# Changing a nanobody against a DUF3240 family protein

The target was a DUF3240 family protein from Thiomicrorhabdus.

Target sequence: MTAVILKLVIDEGVFAAVSDSLLVFEKTPVEFNTLSIRSYSNEHQLEGIKEQVAGYLGKVQIEIRTTQEAYKDILSFLKAHHPKLESDYWVVPVLDSGKL

Starting nanobody, numbered sequentially along the chain: QVQLVESGGGLVQPGGSLRLSCAASGIIFSEHSVGWYRQAPGKQRELVARSKKSGTTIYADSVKGRFTISRDNDKSTVYLQMNSLKPEDTAVYYCNIPYRNERIGGYEVSWGQGTQVTVSS

The two are predicted to dock like this:
């Protein structure tokens, strides 16, 4: 199995629901970390008054330790539970991993 | 076609109890995880409880000790026993079954129509 990190960027407002879905995924173990981020772009209109004043979108980046064989099932599971979820995602290979 | 029908909702006073049922058809019920979710007006749908295929149960922190999920595979039915109800439990309650559709290589989720639970003094 080839280890990868699946990274998702989602709106802060939907994070609790997405986190719950990840924690109930059963086909494989799921471990993930999150980061609060500020998302900037020269391409997007900021839609909310709060975002228009601040100049960025408040987002959460979720980093899921998974495999090349499993990440698509995780994505489809999330989309099935959250059909309106719009998220950039990317998959990053892991050269090596272990425990000290 | 998977169909889910919730029932058992109603109006109850704080501290009261209700038992919700979700009857499933069109699926081999014993082979699937089944969950209860709720959605209050203006809020996102949230997980309440889940009965995994393994027999393990999961509860949201807000309902632990008050709610109990159980299943009857012979009747293809999942139950949610709700005790010590609070006004904050007021919501439409839904059951769901996620399943992998091998034809498309991905997951689908069936949801029921929902049953209203109102906890009001």
């Amino acid at each position: 199995m080839t280890a990868v990190i699946l990274k998702l960027v989602i709106d802060e407002g939907v994070f609790a629901a997405v986190s719950d879905s990840l924690l109930v995924f059963e086909k494989t173990p799921v471990e993930f970390n999150t980061l609060s981020i500020r998302s900037y772009s020269n391409e997007h209109q900021l839609e909310g008054i709060k975002e228009q004043v601040a100049g960025y979108l408040g987002k959460v980046q979720i980093e899921i330790r998974t495999t090349q064989e499993a990440y698509k099932d995780i994505l489809s599971f999330l989309k099935a539970h959250h059909p309106k979820l719009e998220s950039d995602y990317w998959v990053v290979p892991v050269l090596d991993s272990g425990k000290l | 076609q998977v169909q889910l029908v919730e029932s058992g909702g109603g109006l109850v006073q704080p501290g009261g109890s209700l038992r919700l049922s979700c009857a499933a058809s069109g699926i081999i019920f014993s082979e699937h995880s089944v969950g209860w979710y709720r959605q209050a007006p203006g809020k996102q749908r949230e997980l309440v409880a889940r009965s995994k295929k393994s027999g393990t149960t999961i509860y949201a922190d807000s309902v632990k000790g008050r709610f109990t999920i159980s299943r009857d595979n012979d009747k293809s039915t999942v139950y949610l026993q709700m005790n010590s109800l609070k006004p904050e439990d007021t919501a439409v309650y839904y059951c769901n079954i996620p399943y992998r559709n091998e034809r498309i290589g991905g997951y689908e989720v069936s949801w029921g129509q929902g049953t209203q639970v109102t906890v009001s003094s």

All complexes were modeled and all binding outcomes predicted from them, not measured.

## R to A at position 50, Y to E at position 107

Binder R50, in CDR2, packed against target V24. Binder Y107, in CDR3, lay against target F25, D73, S76 and F77, with a backbone hydrogen bond to S76.

Computed binding fell sharply from the starting design, which remained the current lead. No reliable pose emerged. Both changes removed packing surface, and the glutamate may also have been repelled by target D73, but their effects could not be separated.

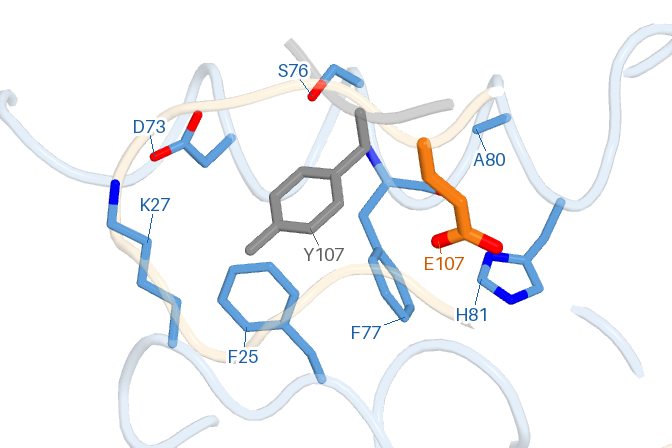
Y to E at position 107, overlaid on the earlier pose near target F25, D73, S76 and F77, with the old side chain gray, the new one orange and target residues blue. Here and below, any dashes link polar atoms that lie close in one sampled model; a bond that most other predictions lack is treated as absent in the text.

## S to Y at position 33, N to F at position 96

Binder S33, in CDR1, only grazed target E26, while binder N96, in CDR3, hydrogen-bonded to target H81.

This design ranked far worse than the current lead and could not be placed with confidence. Either ring might have crowded the interface, and a phenylalanine side chain cannot supply the hydrogen bond that asparagine made.

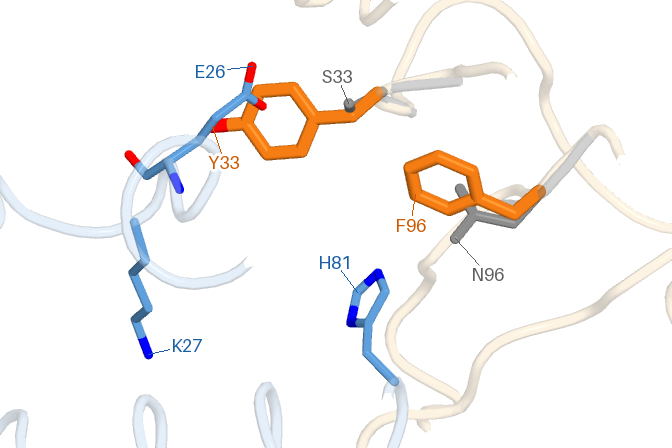
S to Y at position 33 and N to F at position 96, overlaid on the earlier pose near target E26, K27 and H81.

## K to R at position 53, R to K at position 100

Binder K53, in CDR2, brushed target E26. Binder R100, in CDR3, packed against target D73 and formed a salt bridge with it, but also sat near the like charge of target K27.

Computed binding went down steeply, and the model found no dependable pose. Both changes preserved positive charge, and the earlier contacts did not explain so large a loss.

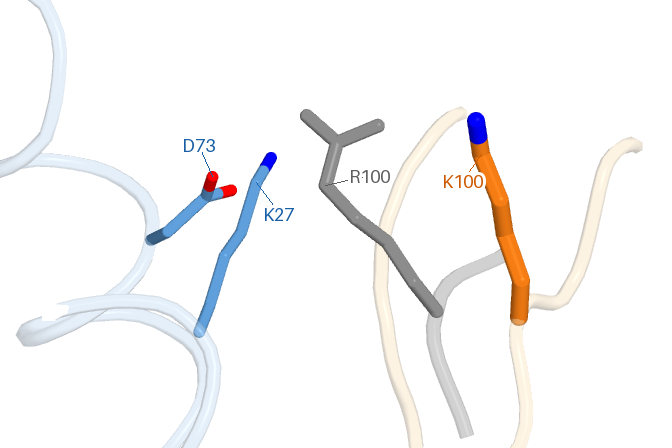
R to K at position 100, overlaid on the earlier pose beside target K27 and D73.

## R to W at position 50

This single change replaced the binder arginine resting on V24, in a target helix.

The design ranked better and became the current lead. W50 still packed on target V24. Elsewhere in the binder, S33 gained a hydrogen bond to target E26, and R100 now packed against target K27. Valine offers a charged group nothing to pair with, so a broad aromatic face probably suited it better.

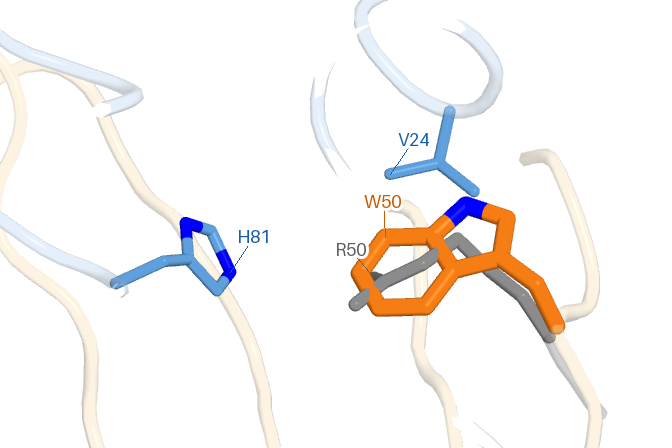
R to W at position 50, with target V24 and H81.

## N to Q at position 96, R to Y at position 100

Binder N96 held the hydrogen bond to target H81, and binder R100 lay against both target D73 and K27.

Computed binding went up, and this design took over as the current lead, carrying W50, Q96 and Y100. The longer Q96 kept the bond to target H81. Y100 touched target K27 and D73 only lightly, so the salt bridge and the like-charge pairing both disappeared. Relief of repulsion or a better amide reach may have helped, but neither change was tested alone.

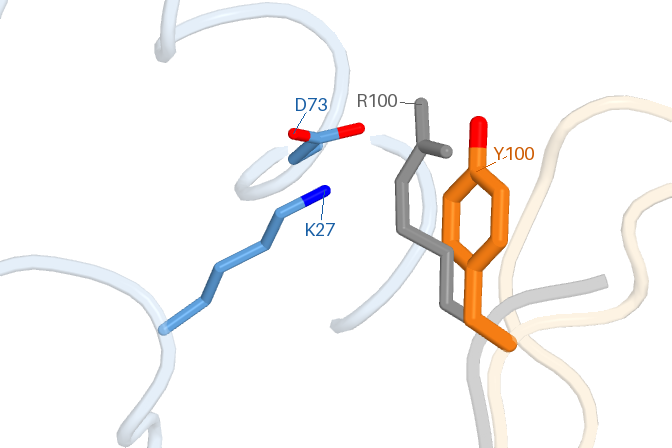
R to Y at position 100, beside target K27 and D73.

## P to D at position 98, G to R at position 106

In the binder's CDR3, P98 packed against target F77 and H81, and G106 just reached target S76.

The design ranked far below the current lead. D98 kept contact with target F77 but lost H81, while R106 still only skimmed target S76. A carboxylate is likely a poor partner for a phenyl ring, and replacing either proline or glycine could have disturbed the loop's shape.

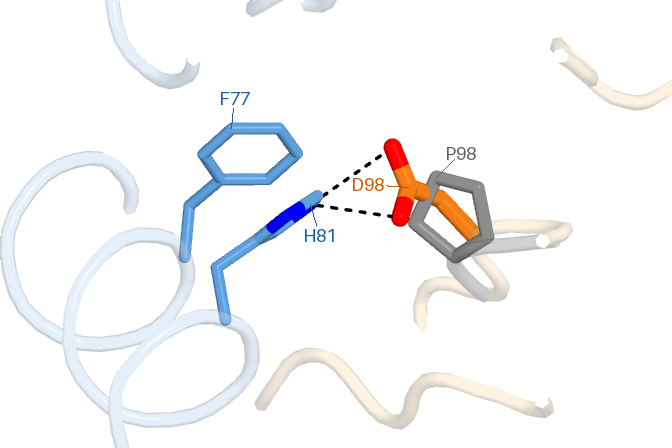
P to D at position 98, with target F77 and H81.

## I to Y at position 58

Binder I58, in CDR2, made only glancing contact with target L23 and V24.

Computed binding stayed about level, so the current lead was kept. Y58 packed on target D20, L23 and V24 and hydrogen-bonded to D20, and binder K52 gained packing on target V24. The richer contacts brought no clear benefit, perhaps because burying polar groups cost as much as it returned.

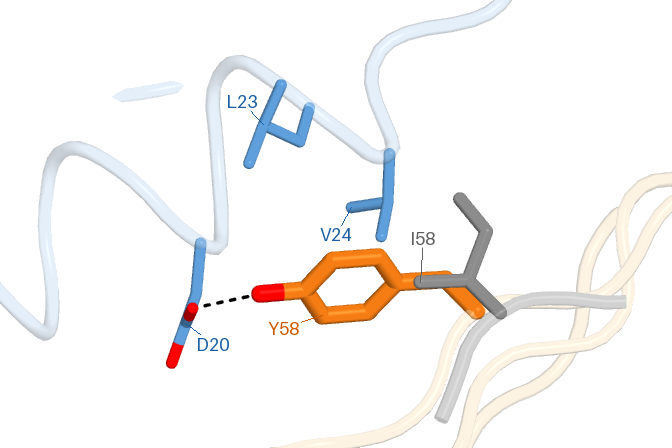
I to Y at position 58, near target D20, L23 and V24.

## Y to K at position 107

Binder Y107 spanned target F25, D73, S76 and F77, and this time it was changed alone.

Computed binding dropped heavily, with no trustworthy pose. Lysine could in principle have paired with target D73, and it retained the backbone atoms needed to bond to target S76. The loss therefore pointed to the tyrosine side chain, whose flat ring probably fitted the target's phenylalanines as a flexible, charged chain could not.

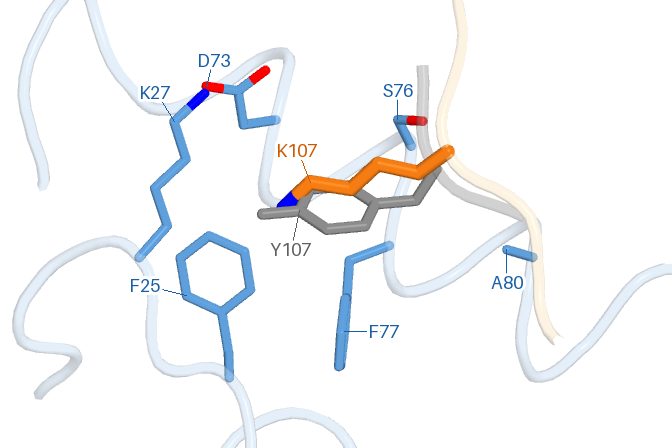
Y to K at position 107, overlaid on the earlier pose near target F25, D73, S76 and F77.

## Q to N at position 96, V to I at position 109

Binder Q96 hydrogen-bonded to target H81, and binder V109, also in CDR3, packed on target A80 and H81.

This design ranked worse, and the current lead stood. N96 and I109 kept the same partners, and binder Y100 even gained a hydrogen bond to target D73. The contacts did not account for the decline, which could have come from the shorter amide, the larger isoleucine or both.

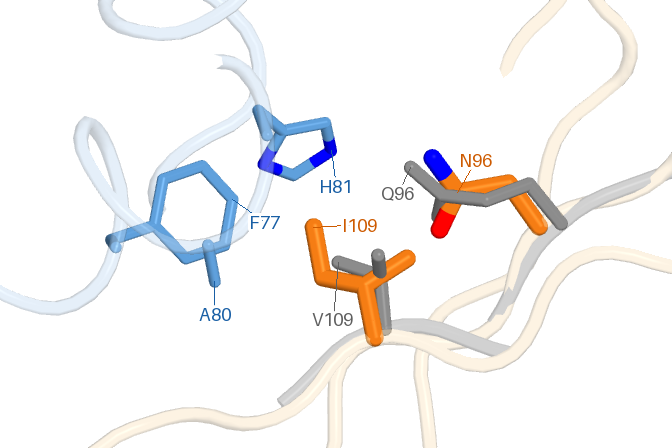
Q to N at position 96 and V to I at position 109, near target F77, A80 and H81.

## T to S at position 56

Binder T56, in CDR2, had no lasting contact with the target.

The ranking was essentially unchanged, and the change was not carried forward. S56 made no consistent contact either, so the missing methyl group presumably mattered little.

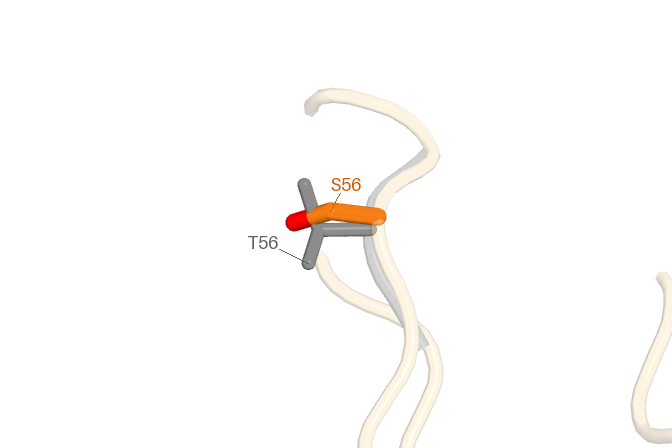
T to S at position 56, with no target residue close enough to draw.

## S to F at position 33, S to D at position 54

Binder S33 hydrogen-bonded to target E26, whereas binder S54, in CDR2, had no regular partner on the target.

Computed binding went far down. F33 packed against target E26 without the hydrogen bond, and D54 remained out of steady contact. Together with the earlier tyrosine, this suggested that large rings suit position 33 poorly, though the added negative charge at position 54 could also have contributed.

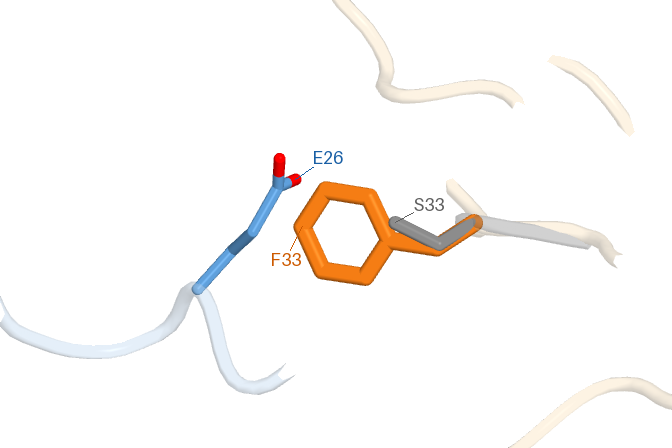
S to F at position 33, beside target E26.

## K to S at position 52, K to L at position 53

Both of these CDR2 lysines packed against E26, in a target loop, and binder K53 also hydrogen-bonded to it through the backbone.

The design ranked much worse and had no convincing pose. Two long, positive side chains had been removed from beside an acidic residue, so lost packing or attraction was plausible. This design alone could not show which lysine mattered.

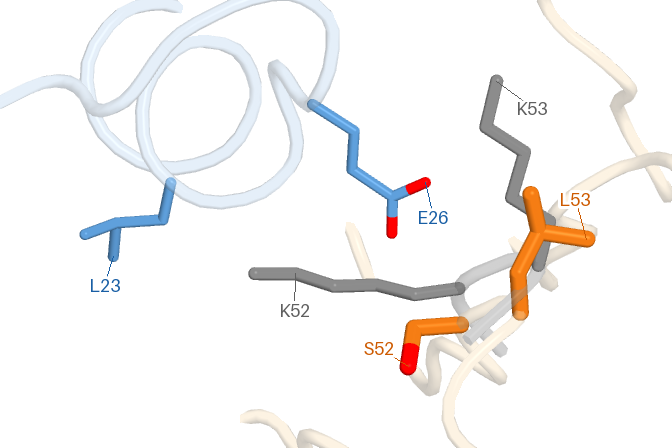
K to S at position 52 and K to L at position 53, near target L23 and E26.

## K to N at position 53, Y to L at position 107

Binder K53 lay against target E26, and binder Y107 covered the patch around target F25 and F77.

A large fall in computed binding followed, and the pose was uncertain. Leucine is hydrophobic but lacks tyrosine's flat face and reach, so greasiness alone may not suffice at position 107. The asparagine's share in the loss was unknown.

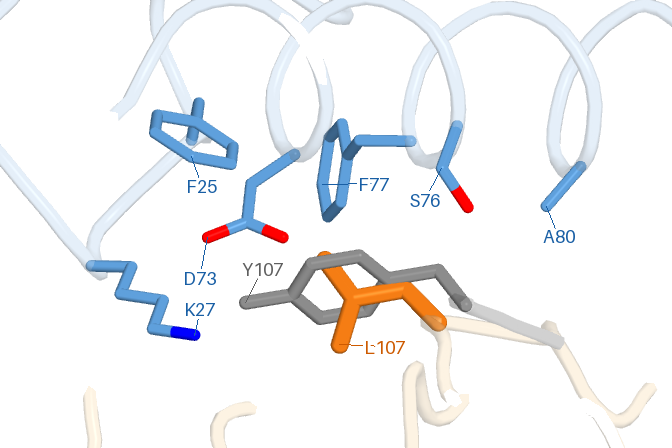
Y to L at position 107, overlaid on the earlier pose near target F25, D73, S76 and F77.

## G to R at position 106, Y to S at position 107

Binder G106 scarcely met target S76, while its neighbor Y107 bonded to that serine and packed on the surrounding residues.

The design fell far behind the current lead, without a reliable pose. Serine kept a hydroxyl but gave up the ring, probably leaving the patch uncovered. Arginine at position 106 may have added to the loss.

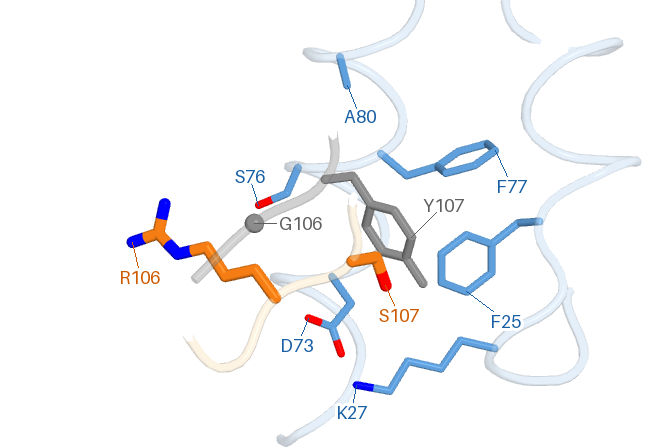
G to R at position 106 and Y to S at position 107, near target F25, D73, S76 and F77.

## Q to H at position 96, Y to N at position 107

Binder Q96 supplied the hydrogen bond to target H81, and binder Y107 the packing on target F25, D73, S76 and F77.

Computed binding decreased greatly, and the model could not settle the binder's position. A small, polar asparagine was unlikely to replace the ring's packing. Since losing Y107 alone had already been costly, this said little about histidine at position 96.

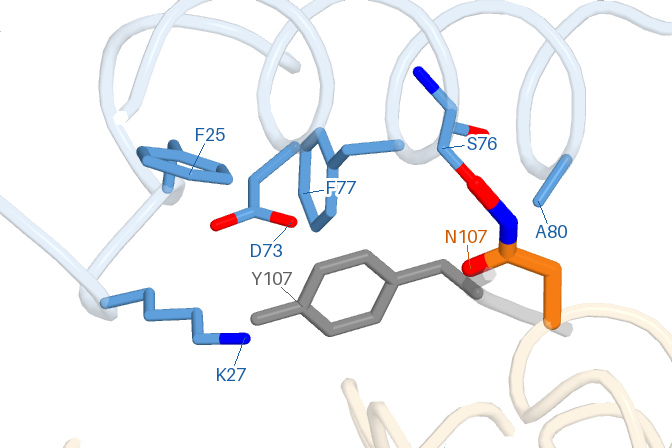
Y to N at position 107, near target F25, D73, S76 and F77.

## P to E at position 98, Y to D at position 100

Binder P98 rested on target F77 and H81, and binder Y100 lightly touched target K27 and D73.

This design ranked far worse, with no dependable pose. Like the earlier aspartate, glutamate at position 98 would have brought charge against an aromatic surface and removed proline's rigidity. D100 might also have been repelled by target D73, so either change could have been responsible.

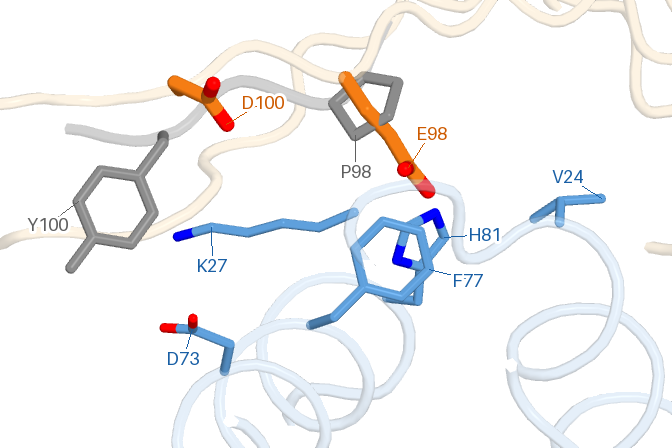
P to E at position 98 and Y to D at position 100, overlaid on the earlier pose near target K27, D73, F77 and H81.

## K to L at position 53

Binder K53, with its packing and backbone hydrogen bond to target E26, was now changed alone.

Computed binding held roughly steady, and the current lead stayed. L53 preserved both interactions, although binder S33 lost its bond to target E26. Positive charge at position 53 thus seemed dispensable. By inference, the earlier loss with S52 and L53 came from replacing binder K52, or from removing both lysines together.

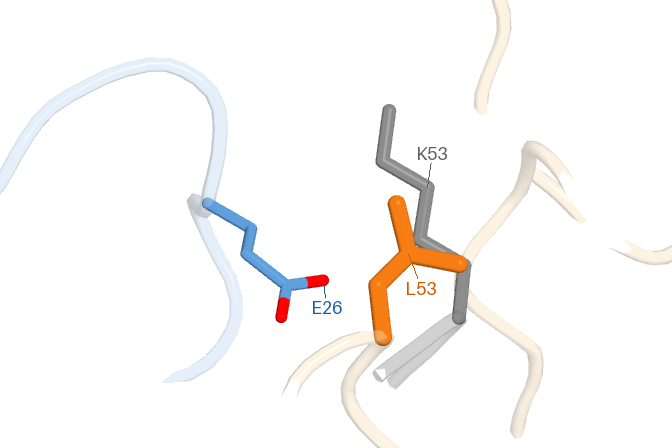
K to L at position 53, beside target E26.

## K to R at position 53, G to P at position 106

Binder K53 contacted target E26, and binder G106 sat at the fringe of target S76.

The design ranked far lower and yielded no confident placement. Proline restricts the backbone and might have displaced the adjacent binder Y107. However, R53 had also appeared in an earlier large loss, so neither change could be singled out.

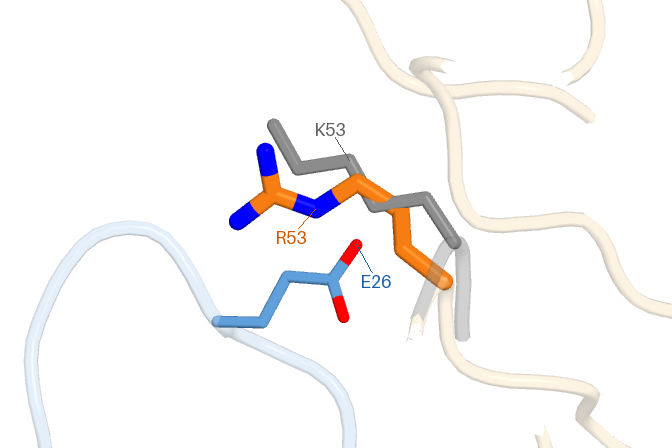
K to R at position 53, beside target E26.

## S to G at position 33, W to F at position 50

Binder S33 hydrogen-bonded to target E26, and binder W50 packed on target V24.

Computed binding rose, making this design the current lead. G33 bonded to target E26 through its backbone, and F50 kept an aromatic face on target V24. Binder K52 gained a hydrogen bond to the backbone of target L23 and packing on V24, while binder I58 now packed on target L23. The smaller residues may have let CDR2 settle closer, though neither could be credited alone.

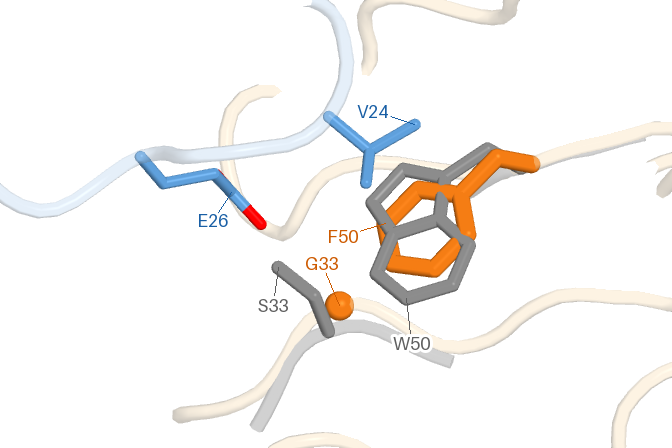
S to G at position 33 and W to F at position 50, with target V24 and E26.

## The final design and what the target favored

That last design was the best overall. It carried G33, F50, Q96 and Y100, ranked far better than the start and had a confidently predicted interface.

Final sequence: QVQLVESGGGLVQPGGSLRLSCAASGIIFSEHGVGWYRQAPGKQRELVAFSKKSGTTIYADSVKGRFTISRDNDKSTVYLQMNSLKPEDTAVYYCQIPYYNERIGGYEVSWGQGTQVTVSS

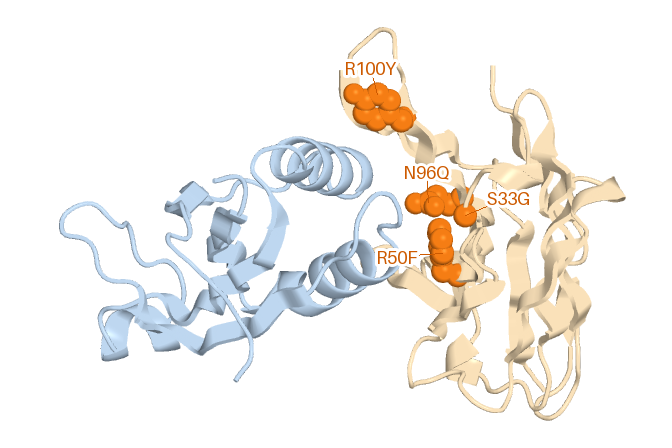
The final complex, with the target pale blue, the binder pale orange and side chains that differ from the start as orange spheres.

The predictions favored tyrosine at binder position 107, covering target F25, D73, S76 and F77. Every design that replaced it ranked far worse, although only lysine was tried alone. Nearby, they favored binder P98 against target F77 and H81, the Q96 amide bonded to target H81, and V109 on target A80 and H81. Position 100 did not need a salt bridge.

Across the site, they favored an aromatic residue at binder position 50 on target V24, flanked by binder L47 on target D20 and binder I58 on target L23 and V24. Target E26 was best met by a small residue at binder position 33, lysine at 52 and a backbone hydrogen bond from 53, where leucine served about as well as lysine.

The predictions argued against replacing binder Y107 and, less firmly because the changes came in pairs, against large rings at position 33, acids at 98, arginine at 53, and giving up K52 or G106. Extra contacts alone, as with binder Y58, did not guarantee higher computed binding.